Biochemist: The target is a DUF1564 family protein from Leptospira, or possibly one domain of it.

Target sequence: MEEKFVQYLIRKKVLRRIDLRVSSDLSLLWDFAVRKTGDPKFLYSHLLQSYRIRKVGGRLSQWEFRKFARNDSRKRICVDFRDYWESACLAYGHGTSVSGFMNALLELEKDRLSRPSALFGLDRVA

Starting binder: MKYKISPEEALEIGDEVWKEFEKLISEDDDMDEKGWEKLLKEMDKLLKEALKKAAEKQEREAA

This is the structural model for those sequences.
Amino acid sequence: MEEKFVQYLIRKKVLRRIDLRVSSDLSLLWDFAVRKTGDPKFLYSHLLQSYRIRKVGGRLSQWEFRKFARNDSRKRICVDFRDYWESACLAYGHGTSVSGFMNALLELEKDRLSRPSALFGLDRVA
Amino acid sequence: MKYKISPEEALEIGDEVWKEFEKLISEDDDMDEKGWEKLLKEMDKLLKEALKKAAEKQEREAA
């Protein structure tokens, strides 16, 4: 990486502005989780970490990814550019849009994100 | 069926494209916001092209 490039991105605060569609039935969960993490980019990063750590790729191979109607939420957010990059790659490999992919991850994390005392960063509270 | 590359293959391709940009931008450190925006758009374009090219290659080899 190596460290010079990472430091450059941190200093430049390279964020990517995106329009993320969120299904209407998940929109309140998204907002609740954003309040708990403090910023949409932290929730976005958490969801990607959950993909890797919980190894949900197999479950997503049979997933019916959501399609978005005009009335579904549009979250205009800034996320870490590297996170967007990974989500774009994973979405492509799973045959869905970035929004479809992220909604699937949000749904898989629903129970963990709904708890008032939930910890982010995928720490298991023993 | 619609996509011939796995999520793992897509990540590998994405990492290769990302590393190429790391080499290019490590040599250019005084970029303004407009220049940075153009670079980010170019990175998106290159990623899409690389993923599409890889998927097309696998489709030809399967034929």
């Amino acid at each position: 990486m190596e460290e010079k490039f990472v430091q450059y991105l941190i200093r430049k605060k390279v964020l990517r502005r995106i329009d993320l569609r969120v299904s209407s039935d998940l929109s309140l969960l998204w907002d609740f989780a954003v309040r708990k993490t403090g910023d949409p980019k932290f929730l976005y990063s958490h969801l990607l970490q959950s993909y890797r750590i919980r190894k949900v790729g197999g479950r997503l191979s049979q997933w019916e990814f959501r399609k978005f109607a005009r009335n579904d939420s549009r979250k205009r957010i800034c996320v870490d550019f590297r996170d967007y990059w990974e989500s774009a790659c994973l979405a492509y490999g799973h045959g869905t849009s970035v929004s479809g992919f992220m909604n699937a991850l949000l749904e898989l994390e629903k129970d963990r994100l709904s708890r008032p005392s939930a910890l982010f960063g995928l720490d298991r509270v023993a | 069926m619609k996509y011939k590359i796995s999520p793992e293959e897509a990540l590998e391709i994405g990492d290769e494209v990302w590393k190429e940009f790391e080499k290019l931008i490590s040599e250019d450190d005084d970029m303004d916001e407009k220049g940075w925006e153009k670079l980010l758009k170019e990175m998106d374009k290159l990623l899409k092209e690389a993923l599409k090219k890889a998927a097309e290659k696998q489709e030809r080899e399967a034929a």

Structural biologist: Every structure and every effect on binding here is computed, not measured.

Biochemist: Is the binder variant P7T+L11W+D15F+L40M likely to gain or lose affinity?

Structural biologist: Likely to lose a great deal. In the starting binder, Pro7 rests on target Gly93 and His94, Leu11 on Glu86 and Leu90, and Leu40 on Phe81, while Asp15 forms a salt bridge with Arg82. Phenylalanine cannot keep that bridge, but the variant has no reliable placement, so I can't single out a cause.

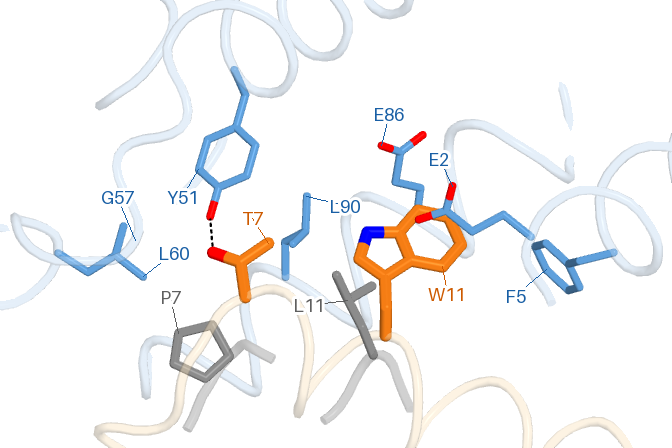
L11W and P7T near target Tyr51, Glu86 and Leu90, with old side chains gray, new ones orange and target residues blue. Here and below, any dashes link polar atoms that lie close in one sampled model; only those that persist from model to model count as bonds in the text.

Biochemist: Will the target be bound less tightly after Y3P+W18Y+E22I+W36L?

Structural biologist: No, about equally tightly, by prediction. Binder Tyr18 keeps tryptophan's contacts with target Phe81, Arg82 and Trp85, so a smaller aromatic ring seems sufficient. Binder position 3 moves from target Gly95 to Tyr92, Ile22 gains Glu3, Val6 and Gln7, and Leu36 only grazes Val14. Gains and losses may cancel; the starting design stays.

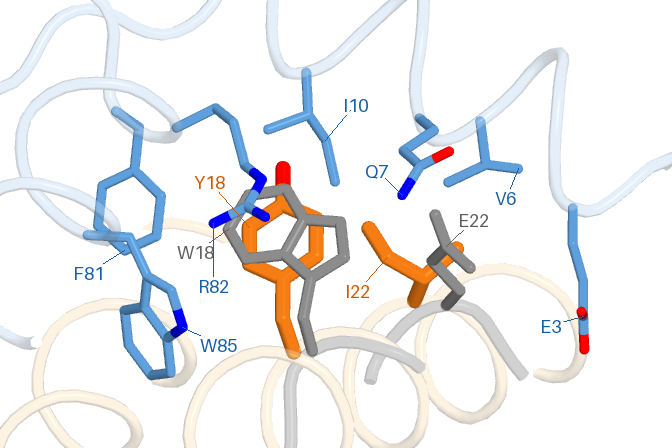
W18Y and E22I with target Glu3, Val6, Gln7, Phe81, Arg82 and Trp85.

Biochemist: Does L11P+W36F push affinity up or down?

Structural biologist: Down, in the model. Binder Pro11 touches target Cys89 in place of Glu86, and Phe36 adds Leu9 to Val14. The binder shifts, taking its Tyr3 off target Gly95 and bringing its Asp29 near the like-charged target Glu2. Proline may also distort the first helix.

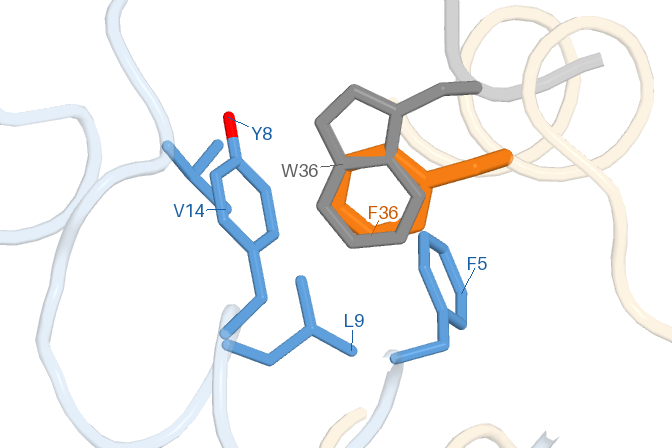
W36F with target Phe5, Tyr8, Leu9 and Val14.

Biochemist: Does I25A+D44E make this a weaker binder?

Structural biologist: Not weaker, just about equivalent, as predicted. Binder position 25 has no stable contact either way. Binder Glu44 keeps the salt bridge to target Arg16 and also reaches Tyr84, so either acid appears to serve. The starting design remains the running best.

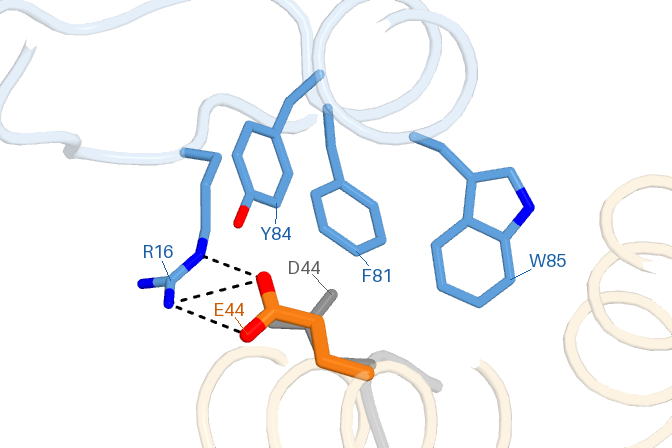
D44E with target Arg16, Phe81, Tyr84 and Trp85.

Biochemist: Would you estimate that P7E+L51Y strengthens, weakens or preserves binding?

Structural biologist: Weakens it greatly, by this estimate. No dependable complex emerges. Binder Pro7 is replaced by a flexible acid beside target Gly93 and His94, and Leu51, which lies against target Tyr92, by a bulkier ring. Either could spoil a close fit.

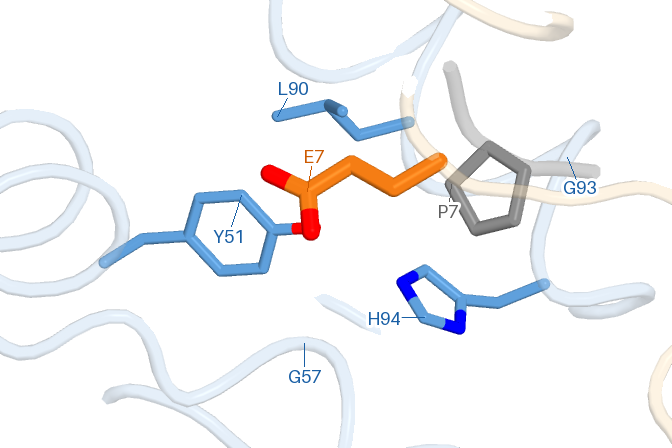
P7E with target Tyr51, Leu90, Gly93 and His94.

Biochemist: Following M1H+K4L+I25L, how does the binder compare with the running best?

Structural biologist: It is predicted to bind better. Binder Leu25 meets target Lys13 and Phe81, and Leu4 brushes Tyr92 and Gly95, where neither predecessor had a lasting contact. His1 stays free, and the binder shifts, its Tyr3 leaving target Gly95. The added nonpolar contact may explain the gain, and all three replacements carry forward.

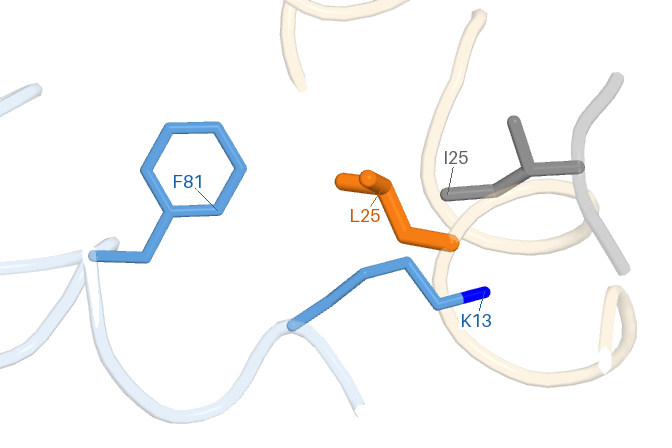
I25L with target Lys13 and Phe81, the old binder overlaid on the new pose.

Biochemist: Is H1W+D15R likely to gain or lose affinity?

Structural biologist: Likely to lose. Binder position 1 still has no steady partner. Binder Arg15 gives up the salt bridge to target Arg82 and finds nothing in return. Putting a positive charge where an acid paired with arginine is the probable cost.

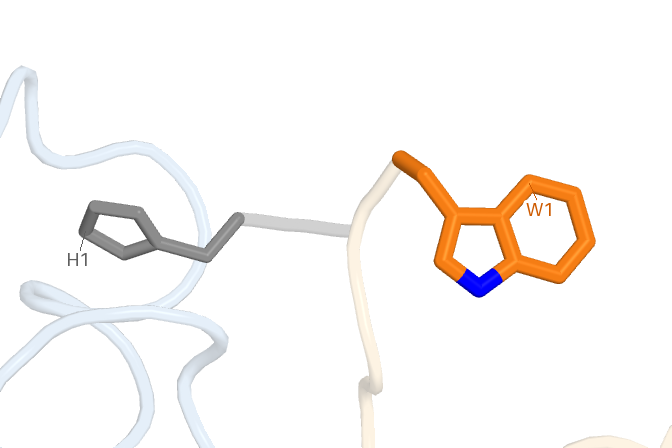
H1W, with the old binder overlaid on the new pose and no target residue close enough to draw.

Biochemist: Will the target be bound less tightly after G14A+W18Y+M43A?

Structural biologist: Yes, far less tightly, the model says. Binder Ala14 touches target Glu86 and Cys89 but lacks glycine's backbone hydrogen bond to Trp85. Binder Tyr18 and Ala43 both lose target Phe81, and new contacts from Ala10 to target Leu90 and Leu51 to Cys89 don't compensate. Shrinking two side chains together may leave Phe81 too exposed.

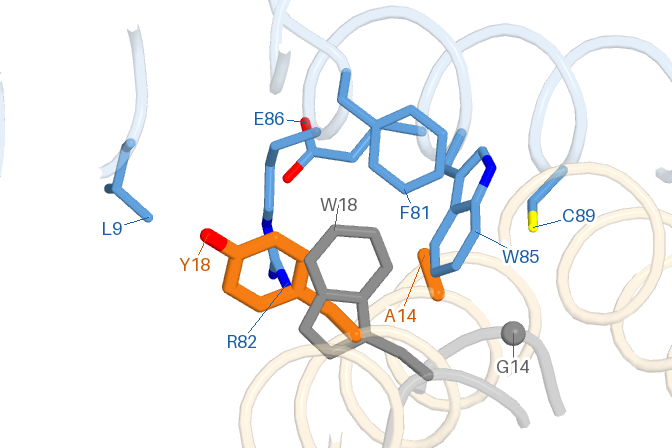
W18Y and G14A with target Phe81, Arg82, Trp85, Glu86 and Cys89.

Biochemist: What about L11R+V17K: affinity up or down?

Structural biologist: Down, by prediction. Binder Leu11 sits firmly on target Glu86 and Leu90, and Val17 on Trp85; their replacements only skim those residues. Binder Met43 also loses target Phe81. Long, charged side chains seem to cover this largely nonpolar surface poorly, even with Glu86 nearby.

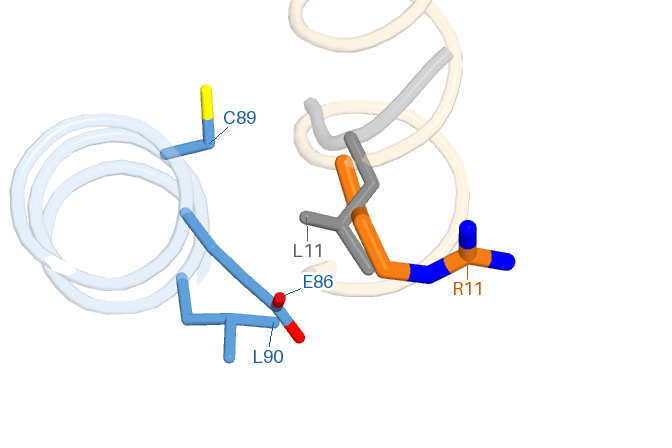
L11R with target Glu86, Cys89 and Leu90.

Biochemist: Does P7I+L11E make the binder weaker?

Structural biologist: Yes, much weaker in the model, which cannot place it with confidence. Binder Glu11 would put an acid where leucine meets target Glu86 and Leu90, inviting repulsion. Losing binder Pro7 beside target Gly93 and His94 could matter too.

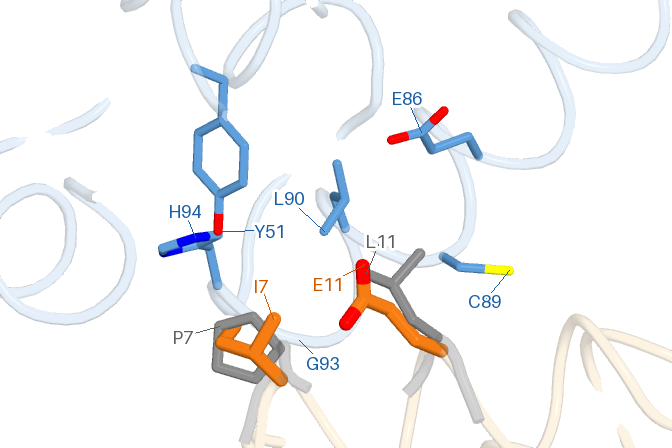
P7I and L11E with target Tyr51, Glu86, Leu90, Gly93 and His94.

Biochemist: Does L11W+G14A+D30N+L47M strengthen, weaken or preserve binding?

Structural biologist: Strengthens it, by this estimate, and it becomes the running best. Binder Trp11 keeps target Glu86 and Leu90, reaches Tyr51 and Arg52, and hydrogen-bonds to Glu86; indole offers both a broad face and a donor. Binder Ala14 nestles against target Trp85, Glu86 and Cys89, Met47 adds Ala88 to Trp85 and Cys89, and Asn30 stays free.

Elsewhere, binder Ala10 gains target Leu90, Ile13 gains Cys89 and Phe21 gains Phe81, which Met43 loses. L11W and G14A each appear in an earlier losing variant, so their company evidently matters.

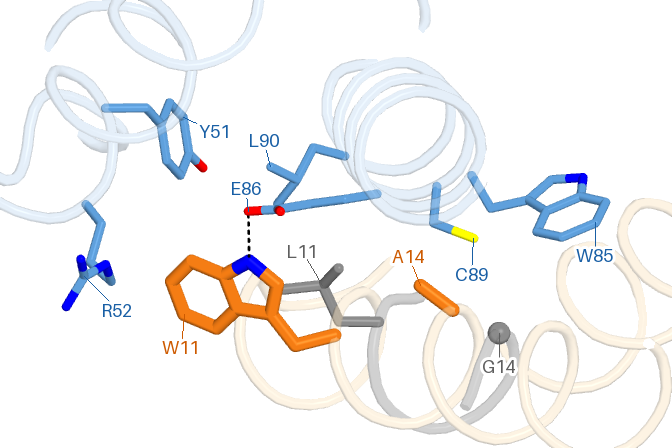
L11W and G14A with target Tyr51, Arg52, Trp85, Glu86, Cys89 and Leu90.

Biochemist: How does I5A+E33D+D44S+L51E compare with the running best?

Structural biologist: It is expected to bind far worse, and no trustworthy arrangement appears. Binder Ile5 and Leu51 both cover target Tyr92; one shrinks and the other becomes charged. Binder Ser44 cannot form the salt bridge to target Arg16. Position 33 has no regular contact to lose, so I suspect the other three.

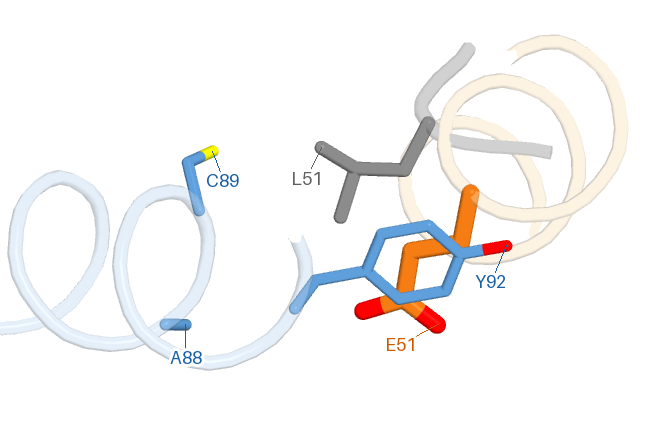
L51E with target Ala88, Cys89 and Tyr92, the variant overlaid on the earlier design's pose.

Biochemist: Is P7N+A14V+V17A+E33P likely to gain or lose affinity?

Structural biologist: Likely to lose heavily, with its placement uncertain. Binder Pro7, now against target Tyr51, is removed. Valine at binder position 14 may crowd target Trp85, Glu86 and Cys89, while Ala17 offers Trp85 less surface. Pro33 might also disturb the binder's second helix.

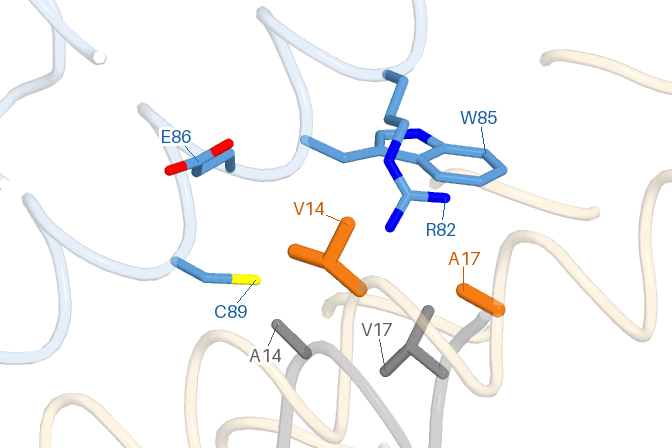
A14V and V17A with target Arg82, Trp85, Glu86 and Cys89.

Biochemist: Will the target be bound less tightly after A10S+F21W+L40F+L51S?

Structural biologist: Yes, much less tightly, by prediction. Yet contacts appear: binder Ser10 hydrogen-bonds to the target Cys89 backbone, Trp21 adds Lys13, Phe40 spreads from Phe81 to Arg16, Tyr84 and Trp85, and Ile5 makes a backbone hydrogen bond with Gly93.

Against that, binder Ser51 loses target Cys89, Trp36 loses Phe81, and Asp44 loses its bridge to Arg16. The larger rings may displace useful partners, though the contacts don't fully explain so large a drop.

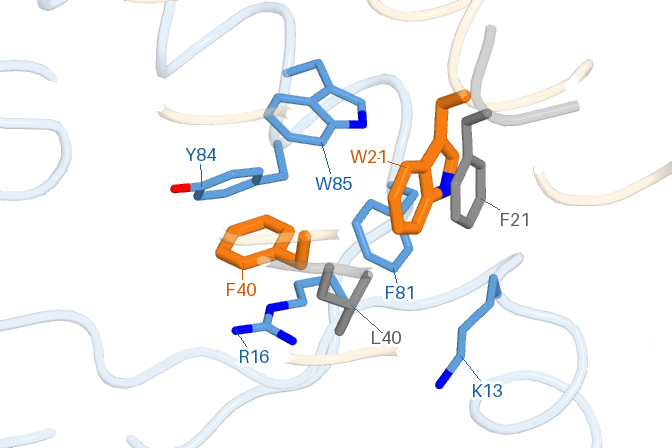
F21W and L40F with target Lys13, Arg16, Phe81, Tyr84 and Trp85.

Biochemist: Does A10N+I13V+F21M+A55V move affinity up or down?

Structural biologist: Sharply down in the prediction, which settles on no credible complex. Binder Ala10 fits against target Cys89 and Leu90, where asparagine may be too large or polar. Binder Val13 offers target Cys89 less surface, Met21 removes a ring from beside Phe81 and Trp85, and Val55 adds bulk at Tyr92. Their effects can't be separated.

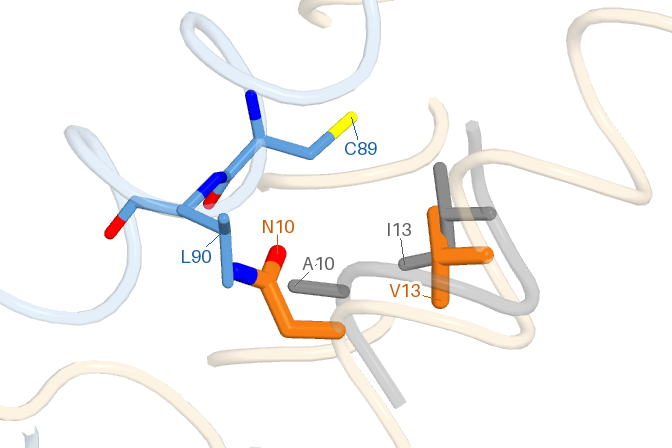
A10N and I13V with target Cys89 and Leu90, the variant overlaid on the earlier design's pose.

Biochemist: Does W18Y+E59K make this a weaker binder?

Structural biologist: Not weaker; it is predicted to be stronger, and becomes the running best. Binder Tyr18 retains target Phe81, Arg82 and Trp85, and position 59 makes no steady contact before or after. Binder Trp11 actually loses target Leu90, and Ala14 loses Cys89. The contacts don't explain the gain, and neither replacement can be credited alone.

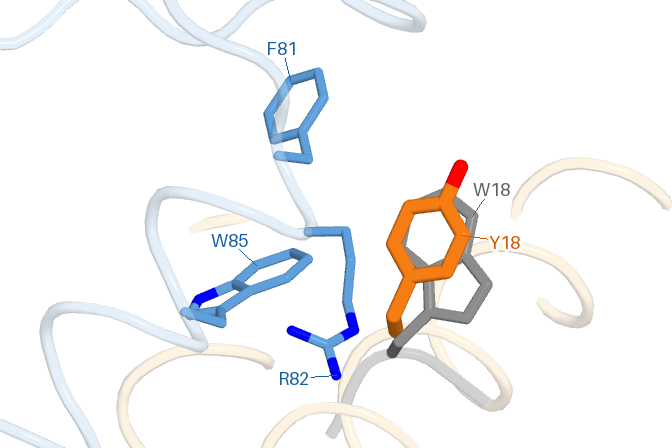
W18Y with target Phe81, Arg82 and Trp85.

Biochemist: Would Y3S+I5S+V17M strengthen, weaken or preserve binding?

Structural biologist: Weaken it severely, by this estimate, leaving no convincing placement. Binder Tyr3 lies against target Gly57 and His94, and Ile5 against Tyr92. Small polar serines probably cannot anchor that loop, and binder Met17 may fit target Trp85 less well than compact valine.

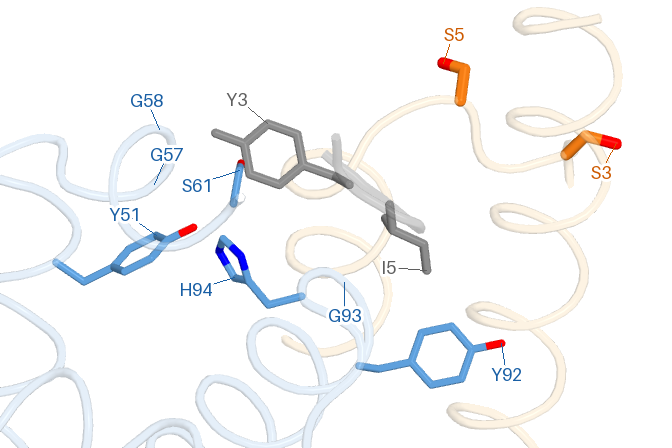
Y3S and I5S with target Gly57, Tyr92 and His94, the variant overlaid on the earlier design's pose.

Biochemist: Following A10F+Y18Q+F21V+W36Q, how does the binder compare with the running best?

Structural biologist: It is modelled as binding far worse, with no well-defined complex. Binder Tyr18, Phe21 and Trp36 all contact target Phe81, and all three rings disappear together. Binder Phe10 may also be too big for the space at target Cys89 and Leu90.

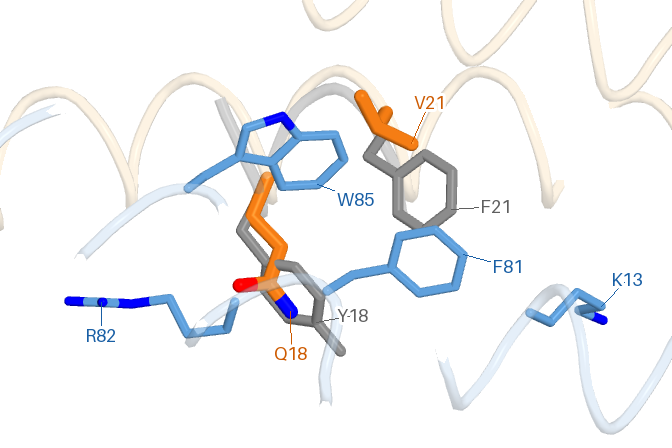
Y18Q and F21V with target Lys13, Phe81, Arg82 and Trp85, the variant overlaid on the earlier design's pose.

Biochemist: Which design is best overall?

Structural biologist: The one carrying M1H+K4L+L11W+G14A+W18Y+I25L+D30N+L47M+E59K. It is predicted to bind far better than the start, with a confidently modelled interface.

Final binder: HKYLISPEEAWEIADEVYKEFEKLLSEDDNMDEKGWEKLLKEMDKLMKEALKKAAEKQKREAA

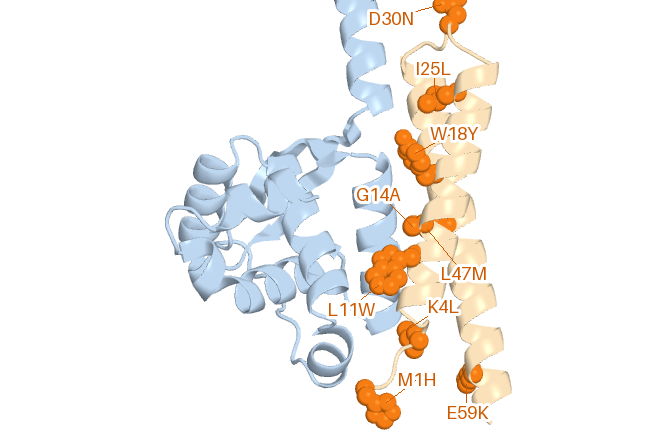
The whole final complex, target pale blue and binder pale orange, with side chains that differ from the start as orange spheres.

Biochemist: So what does this target want from a binder?

Structural biologist: The predictions favor nonpolar cover along the target helix bearing Phe81, Trp85, Cys89 and Tyr92. Around Phe81 and Trp85, that means aromatic rings at binder positions 18, 21 and 36, backed by Val17, Leu40, Met43 and Met47. Binder positions 10 and 14 seem to need small side chains, while 11 suits a large one, with tryptophan able to hydrogen-bond to target Glu86.

Binder Leu4, Ile5, Leu51 and Ala55 surround target Tyr92, with Tyr3 against His94 and Pro7 against Tyr51. Acids at binder positions 15 and 44 pair with target Arg82 and Arg16.

The predictions disfavor charge at binder positions 11, 17 and 51, bulk at 10 and 14, losing either salt bridge, and stripping cover from target Phe81 or Tyr92. Every variant replacing binder Pro7 or Leu51 also fares far worse. All these replacements come in groups, so the preference at any one position remains an inference.